# Interface edits in a minibinder against a Thermostaphylospora chromogena tetratricopeptide repeat-containing protein

Target sequence: MAIYRELAQAYPDRYRGDLAASLSNLGNRFSELGCLADALAAAQEAVAIYRELAQAYPDRYRPDLARSLSSLGVRFSKLGRPVEALPAEQEAVAIRRELAEVYPDRYRPELAVSLSFLGMLLSELGHSAEAARMRREAERIKDDYSNT

Starting minibinder sequence: MSKKLTDEEFGREVLEFAKTLLPEELHHNLDFFWEHSPVIFAKLSADEQVAEFVKFVKMTLKAYAKEDPDVDVEALKKKLDEKVAELKARKAQ

Backbone model:
Amino acid sequence: MAIYRELAQAYPDRYRGDLAASLSNLGNRFSELGCLADALAAAQEAVAIYRELAQAYPDRYRPDLARSLSSLGVRFSKLGRPVEALPAEQEAVAIRRELAEVYPDRYRPELAVSLSFLGMLLSELGHSAEAARMRREAERIKDDYSNT
Amino acid sequence: MSKKLTDEEFGREVLEFAKTLLPEELHHNLDFFWEHSPVIFAKLSADEQVAEFVKFVKMTLKAYAKEDPDVDVEALKKKLDEKVAELKARKAQ
């Protein structure tokens, strides 16, 4: 971890992606240990880095940004903070819809999971009609693959 | 060698085996599902959550086979089902 921070300061374009990936892995490890606040902090830092990278190199980093936003959403949800989880997952879904239009077989599986999570968050927050629409869209994607 | 598995070990073993069936660039899809499943499927049992994960792995295998015609989807699905059955038997001991 520490070496990536030093390298990212000296060579931002090359090593900030490695730092963000390392933070994502660390956040997953913290979540497995039940260290939910540390998992959230790691996810927040990863999102911030990937947002900057995706502005500079969208084709390379928008997939990573979407994944980091979904991870952030899960971290908020596990802390009982669905109001904060919702906008993170909404942004992740928007990015995944765009990616799935260009690379459907690569990104539609993740889009389906993301829509299911978004539907759950919307339902928790009382937006039942929108939640149902998100769940139906997720099921349509799954049905395209389930008959084989 | 049979070692009794907890629910968590069962899930972890299924995840790691599923990764051996897919190229590394698709492992993020499996980790993504795994990260979300406890929240999305909180009302399902551990066995049912693994069953949902297995369905997702099969979906990912089918999507991958559209990009690589050398992938034998049915052979890989069979390997996955056989491994899951083996791990379930170890958990039930």

All structures and outcomes described here came from computational prediction, not from binding measurements.

## Helix 2 of the binder

The first mutant carried Asn29Gln, at a helix 2 residue that rested against target Glu110. Its predicted affinity was higher than that of the starting design, and it became the reference. Gln29 kept that contact and added a hydrogen bond to the backbone of target Arg106, probably because the longer side chain brought its amide within reach. Binder His28 also gained a hydrogen bond to target Glu110.

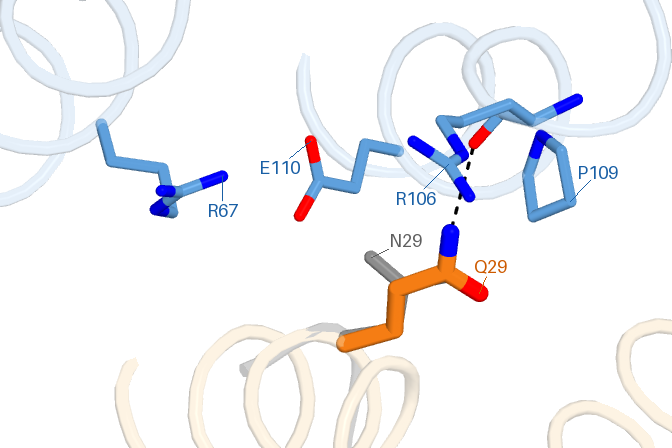
Asn29Gln near target Arg106 and Glu110, with the old side chain in gray, the new one in orange and target residues in blue. In every panel, a dashed line is a polar contact in that particular model; some don't hold up in repeat predictions, and the text doesn't count them.

Ile40Ala was combined with Ala92Lys. Binder Ile40 lay against target Ser116 and Phe117, whereas Ala92, in helix 4, had no lasting target contact. This mutant was predicted to bind far worse, and both edits were dropped. Ala40 reached only Phe117, and Lys92 made no stable contact. Lost hydrophobic bulk at position 40 was the likelier cause, although the edits were not separated.

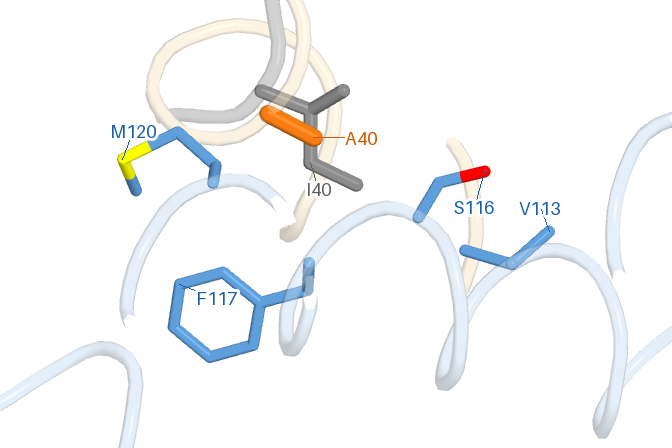
Ile40Ala beside target Ser116 and Phe117.

Phe32Val and His36Ser together replaced two rings in helix 2. Binder Phe32 had contacted target Arg67, Ser70, Arg96, Glu110 and Val113, and His36 had contacted Ser70, Val74, Val113 and Phe117. By the model, the mutant was much less likely to bind, and it was discarded. Val32 only grazed Ser70, and Ser36 scarcely reached Val74 and Val113. Shrinking both residues may have left this face poorly filled, but neither edit could be blamed individually.

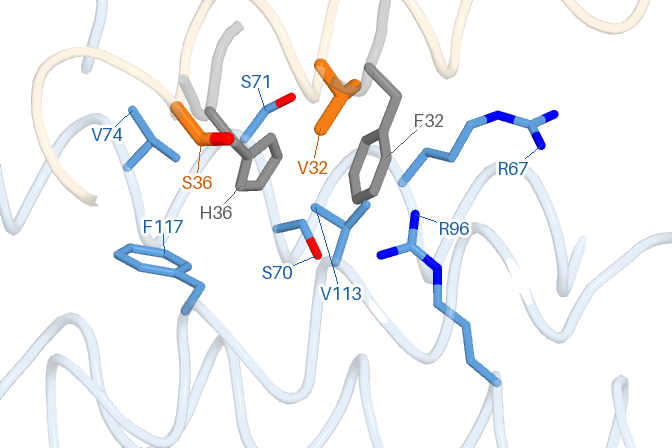
Phe32Val and His36Ser among target Ser70, Val74, Val113 and Phe117.

Ile40Leu changed the branching of the binder side chain that met target Ser116 and Phe117. The edit was predicted to improve binding and joined Gln29 in the reference. Leu40 touched the same residues, while binder Met59 gained a contact with target Ile141. Leucine may have fitted this patch better, and it generally favors helices more than isoleucine does.

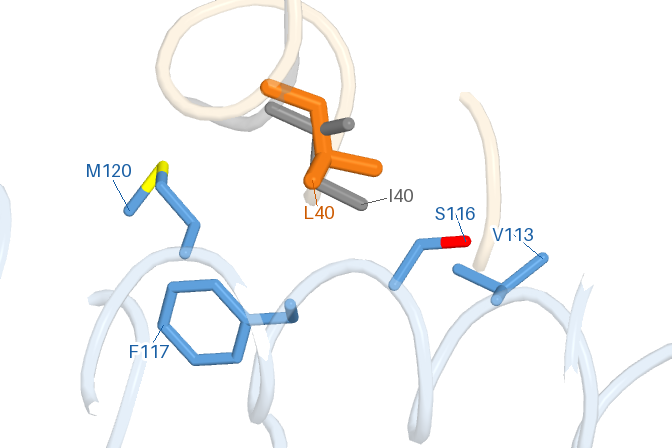
Ile40Leu next to target Ser116, Phe117 and Met120.

His36Tyr enlarged the binder ring lying against target Val74, Val113 and Phe117. Predicted affinity was lower, so histidine stayed. Tyr36 kept those contacts and formed hydrogen bonds to target Ser70 and Glu89, but binder Leu40 shifted from target Phe117 to Met120. The larger ring may have disturbed the neighboring fit by more than its hydrogen bonds repaid.

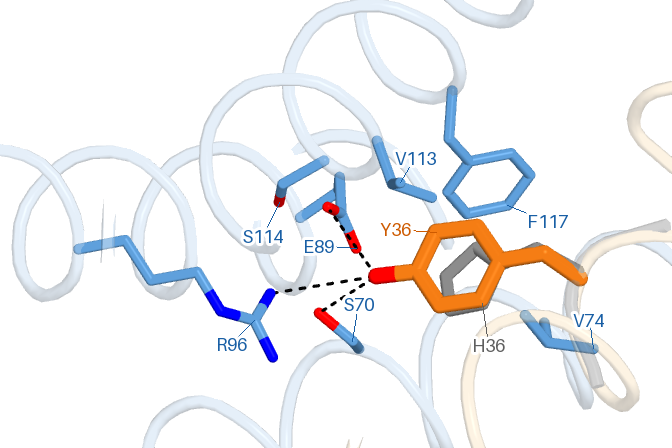
His36Tyr with target Ser70, Val74, Glu89 and Phe117.

## Helices 1 to 3 and a binder loop

The next mutant paired Leu26Lys with Asp70Ser. Binder Leu26, in helix 2, only brushed target Arg106, and Asp70 sat in a loop without persistent target contact. Predicted affinity was essentially unchanged, and the reference stood. Lys26 remained just as marginal and the new serine found no partner, which probably explained the indifference.

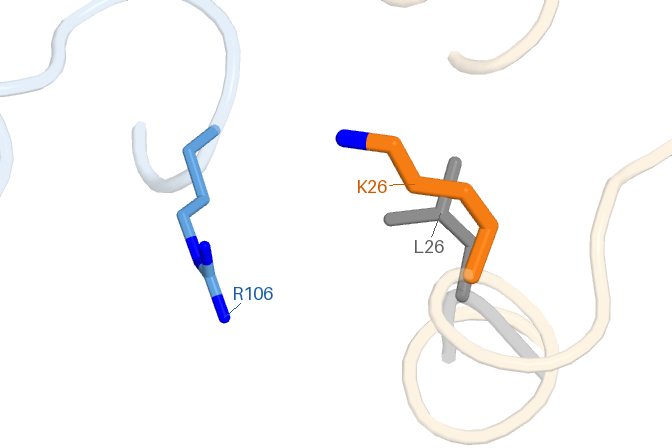
Leu26Lys near target Arg106.

Ser37Ala removed a hydroxyl from a helix 2 residue that did not steadily touch the target. The mutant was predicted to bind about as well as the reference and was not retained. Ala37 also stayed clear of the target.

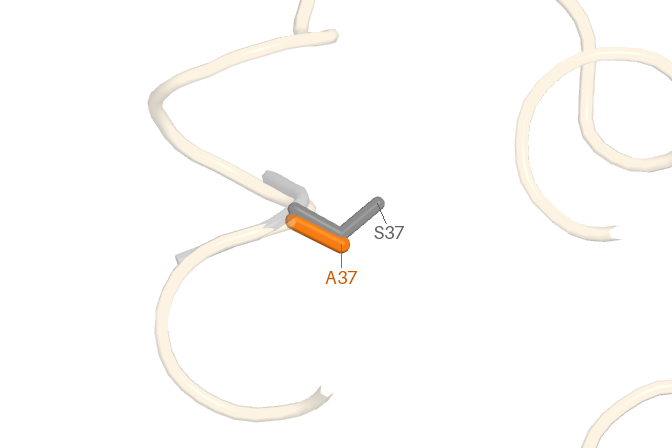
Ser37Ala, with no target residue close enough to be drawn.

Asp68Asn neutralized a binder loop residue that had no regular target partner. By the model, binding was about as likely as before, and the edit was left out. Asn68 made no contact either, suggesting that this charge mattered little.

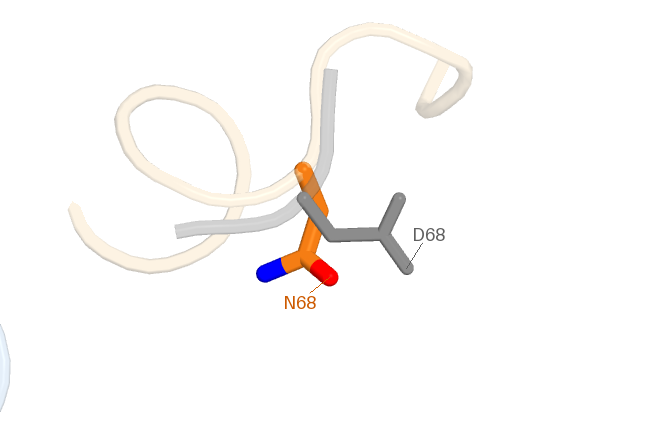
Asp68Asn, with no target residue near enough to show.

Gly11Lys was tested with Met59Ala. Binder Gly11, in helix 1, lay outside the interface, while Met59, in helix 3, touched target Pro109, Ile141, Lys142 and Tyr145. The pair was predicted to impair binding and was set aside. Lys11 formed no lasting contact, and Ala59 lost Ile141 and Lys142. Binder Lys62 and Ala63 also lost touch with Tyr145. Underfilling this largely nonpolar site was a plausible cause, though an effect of Lys11 could not be excluded.

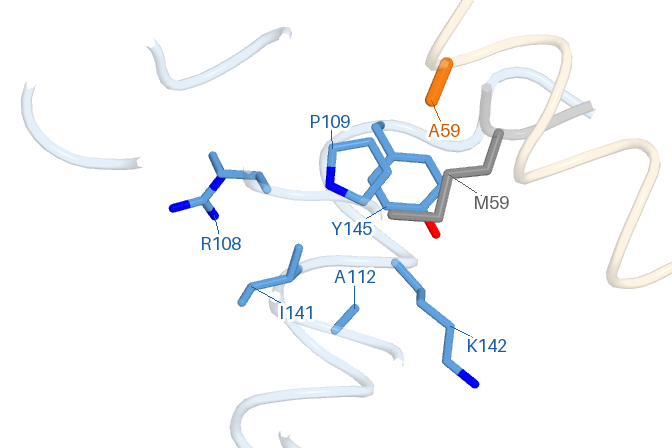
Met59Ala facing target Pro109, Ile141, Lys142 and Tyr145.

Glu13Arg reversed a charge in binder helix 1, where the glutamate had no stable target contact. Predicted affinity stayed about level, and the reference was kept. Arg13 likewise engaged nothing on the target.

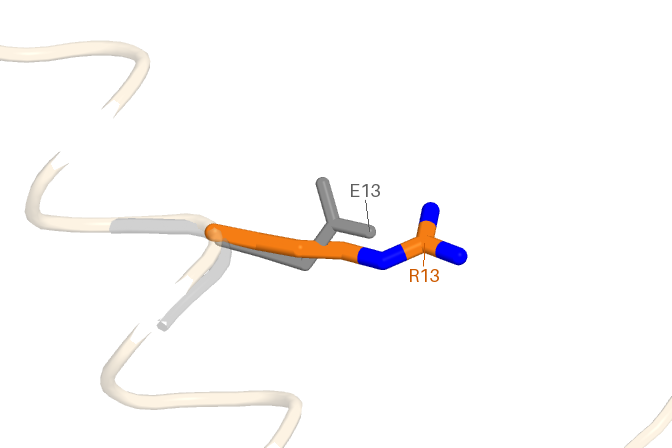
Glu13Arg, with no target residue within drawing range.

## The contact faces of helices 2 and 3

Leu26Lys returned, this time with Phe32Gly. Binder Leu26 skimmed target Arg106, and Phe32 lay against target Ser70, Arg96, Glu110 and Val113. The mutant was predicted to bind better, and both edits entered the reference. Lys26 still only skimmed Arg106, and Gly32 had no steady contact. However, binder His36 gained a hydrogen bond to target Ser70, while binder Ala63 and Glu67 reached target Pro109 and Arg106, respectively.

Removing the phenyl ring from these mostly polar surroundings may have let the binder settle differently. The earlier neutral mutant containing Lys26 pointed toward Gly32 as the cause, but neither edit was tested alone. The result also cast suspicion on the loss of His36 in the Phe32Val and His36Ser mutant.

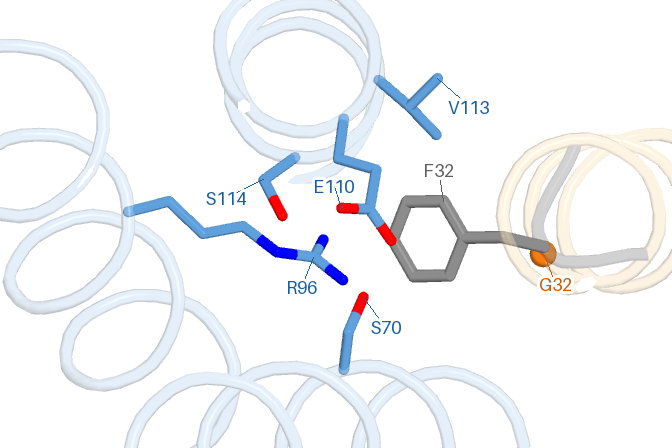
Phe32Gly near target Ser70, Arg96, Glu110 and Val113.

Phe33Glu placed an acid in helix 2, where the binder ring made only glancing contact with target Val113. Predicted affinity was far lower, and Phe33 was retained. Glu33 lay against Val113, while the hydrogen bond from binder His28 to target Glu110 and the contact of binder Met59 with target Ile141 disappeared. A carboxylate beside valine was probably unfavorable, and the ring may also have supported the binder's own fold.

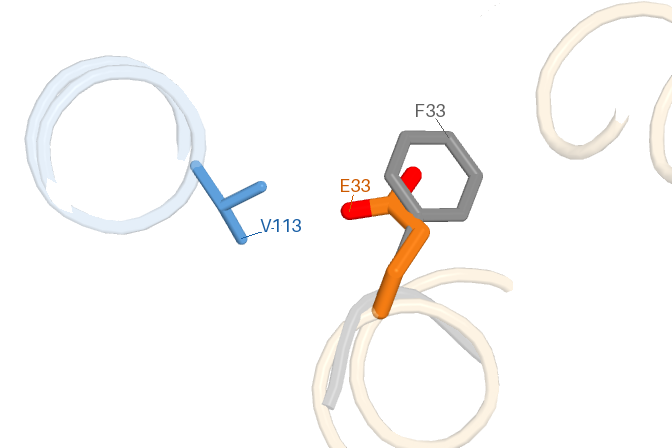
Phe33Glu beside target Val113.

Met59Ile introduced a branched side chain at the binder position touching target Pro109, Ile141, Lys142 and Tyr145. It was predicted to have little effect on binding and was not adopted. Ile59 kept all these partners except Ile141, so another hydrophobic residue of similar size appeared sufficient.

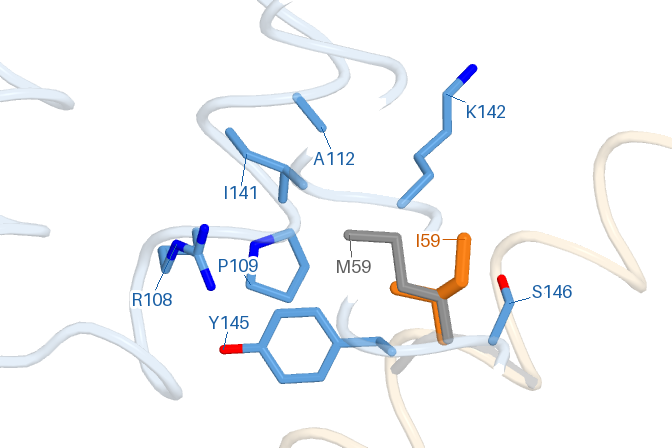
Met59Ile among target Pro109, Ile141, Lys142 and Tyr145.

Val39Met lengthened a helix 2 residue that rested on target Phe117. The mutant was about as likely to bind as the reference, by the model, and valine remained. Met39 additionally reached target Ser77, Lys78 and Met120. The contacts did not explain why this wider reach brought no predicted gain.

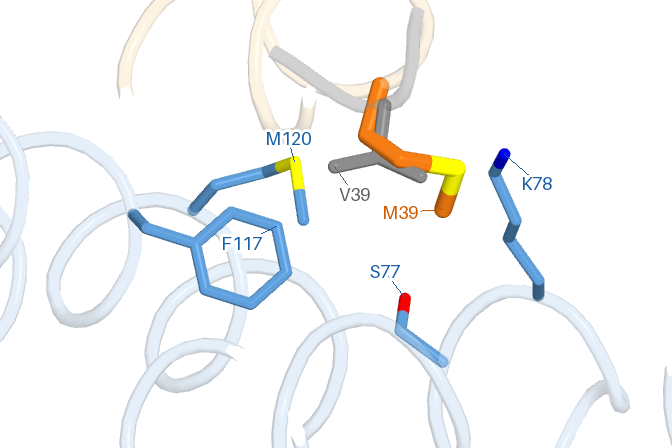
Val39Met with target Ser77, Lys78, Phe117 and Met120.

Met59Glu put a charge where the binder methionine met target Pro109, Ile141, Lys142 and Tyr145. The edit was predicted to impair binding severely and was rejected. Glu59 kept only Tyr145 and formed no salt bridge with Lys142. The site seemed to require nonpolar surface, even with a lysine nearby.

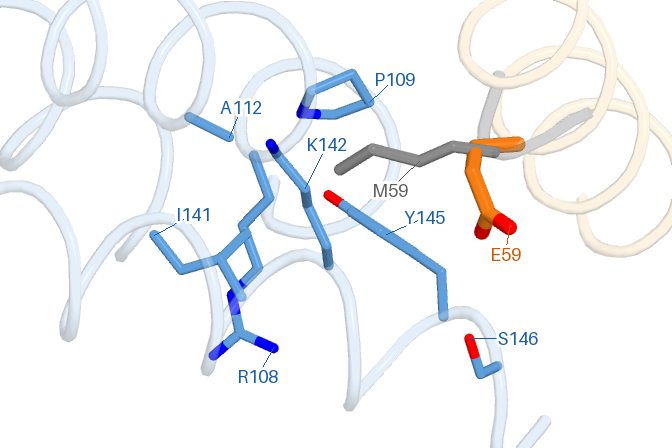
Met59Glu near target Pro109, Lys142 and Tyr145.

Gln29Leu and Glu35His altered two polar residues of helix 2. Binder Gln29 had touched target Glu110 and hydrogen-bonded to the Arg106 backbone, while Glu35 had formed a hydrogen bond with target Ser71 and a salt bridge with Arg75. This mutant was predicted to bind much worse, and neither edit was kept. Leu29 retained only the Glu110 contact, and His35 left both partners to hydrogen-bond with target Asn28. Either loss of polar anchoring, or both, could have been responsible.

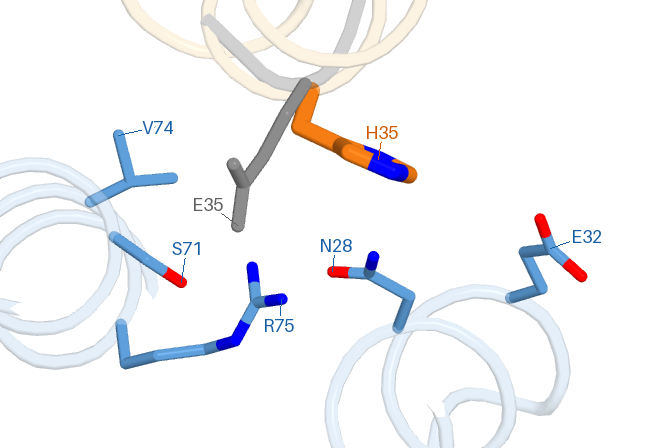
Glu35His with target Asn28, Ser71 and Arg75.

Met59Trp brought a large ring to the binder position contacting target Pro109, Ile141, Lys142 and Tyr145. Its predicted affinity was lower, and methionine was kept. Trp59 added target Arg108 and Ala112 to those partners, but binder Ala63 lost target Pro109 and Tyr145, and binder His28 lost its hydrogen bond to target Glu110. The indole may have propped the surrounding surfaces apart.

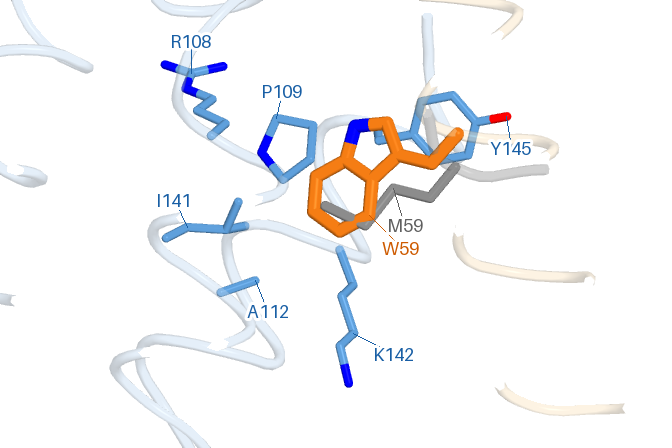
Met59Trp among target Arg108, Pro109, Ala112 and Tyr145.

## The interface as a whole

The best design carried Leu26Lys, Asn29Gln, Phe32Gly and Ile40Leu. It was predicted to bind far better than the starting design, with a confidently modelled interface.

Final minibinder sequence: MSKKLTDEEFGREVLEFAKTLLPEEKHHQLDGFWEHSPVLFAKLSADEQVAEFVKFVKMTLKAYAKEDPDVDVEALKKKLDEKVAELKARKAQ

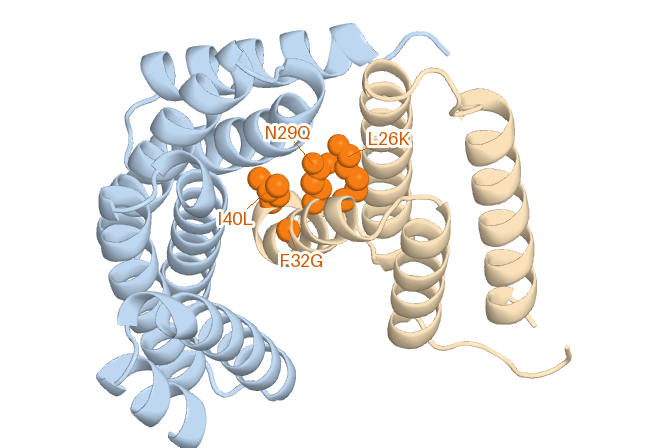
The final complex, with the target in pale blue, the binder in pale orange and side chains that differ from the start as orange spheres.

The predictions favored a binder that met this target with helices 2 and 3. In helix 2, they favored glutamine at position 29 for the target Arg106 backbone, histidine at 36 against target Ser70, Val74, Val113 and Phe117, and leucine at 40 against target Ser116, Phe117 and Met120. Position 39 accepted valine or methionine, and phenylalanine was preferred to glutamate at 33. Glycine suited position 32, at least alongside Lys26. Binder His28 and Glu35 supplied polar links to target Glu110 and to target Ser71 and Arg75, respectively, although neither was varied alone.

In helix 3, the predictions favored a medium-sized hydrophobic residue at position 59, either methionine or isoleucine, facing target Pro109, Lys142 and Tyr145. Binder Phe56, Lys62, Ala63, Lys66 and Glu67 completed this face, the last through a salt bridge with target Arg106, but were not varied.

The predictions disfavored acids at positions 33 and 59 and larger rings at 36 and 59, even when those rings added contacts. Paired edits also argued, less directly, against very small residues at 36, 40 and 59 and against giving up the polar links at 29 and 35 together.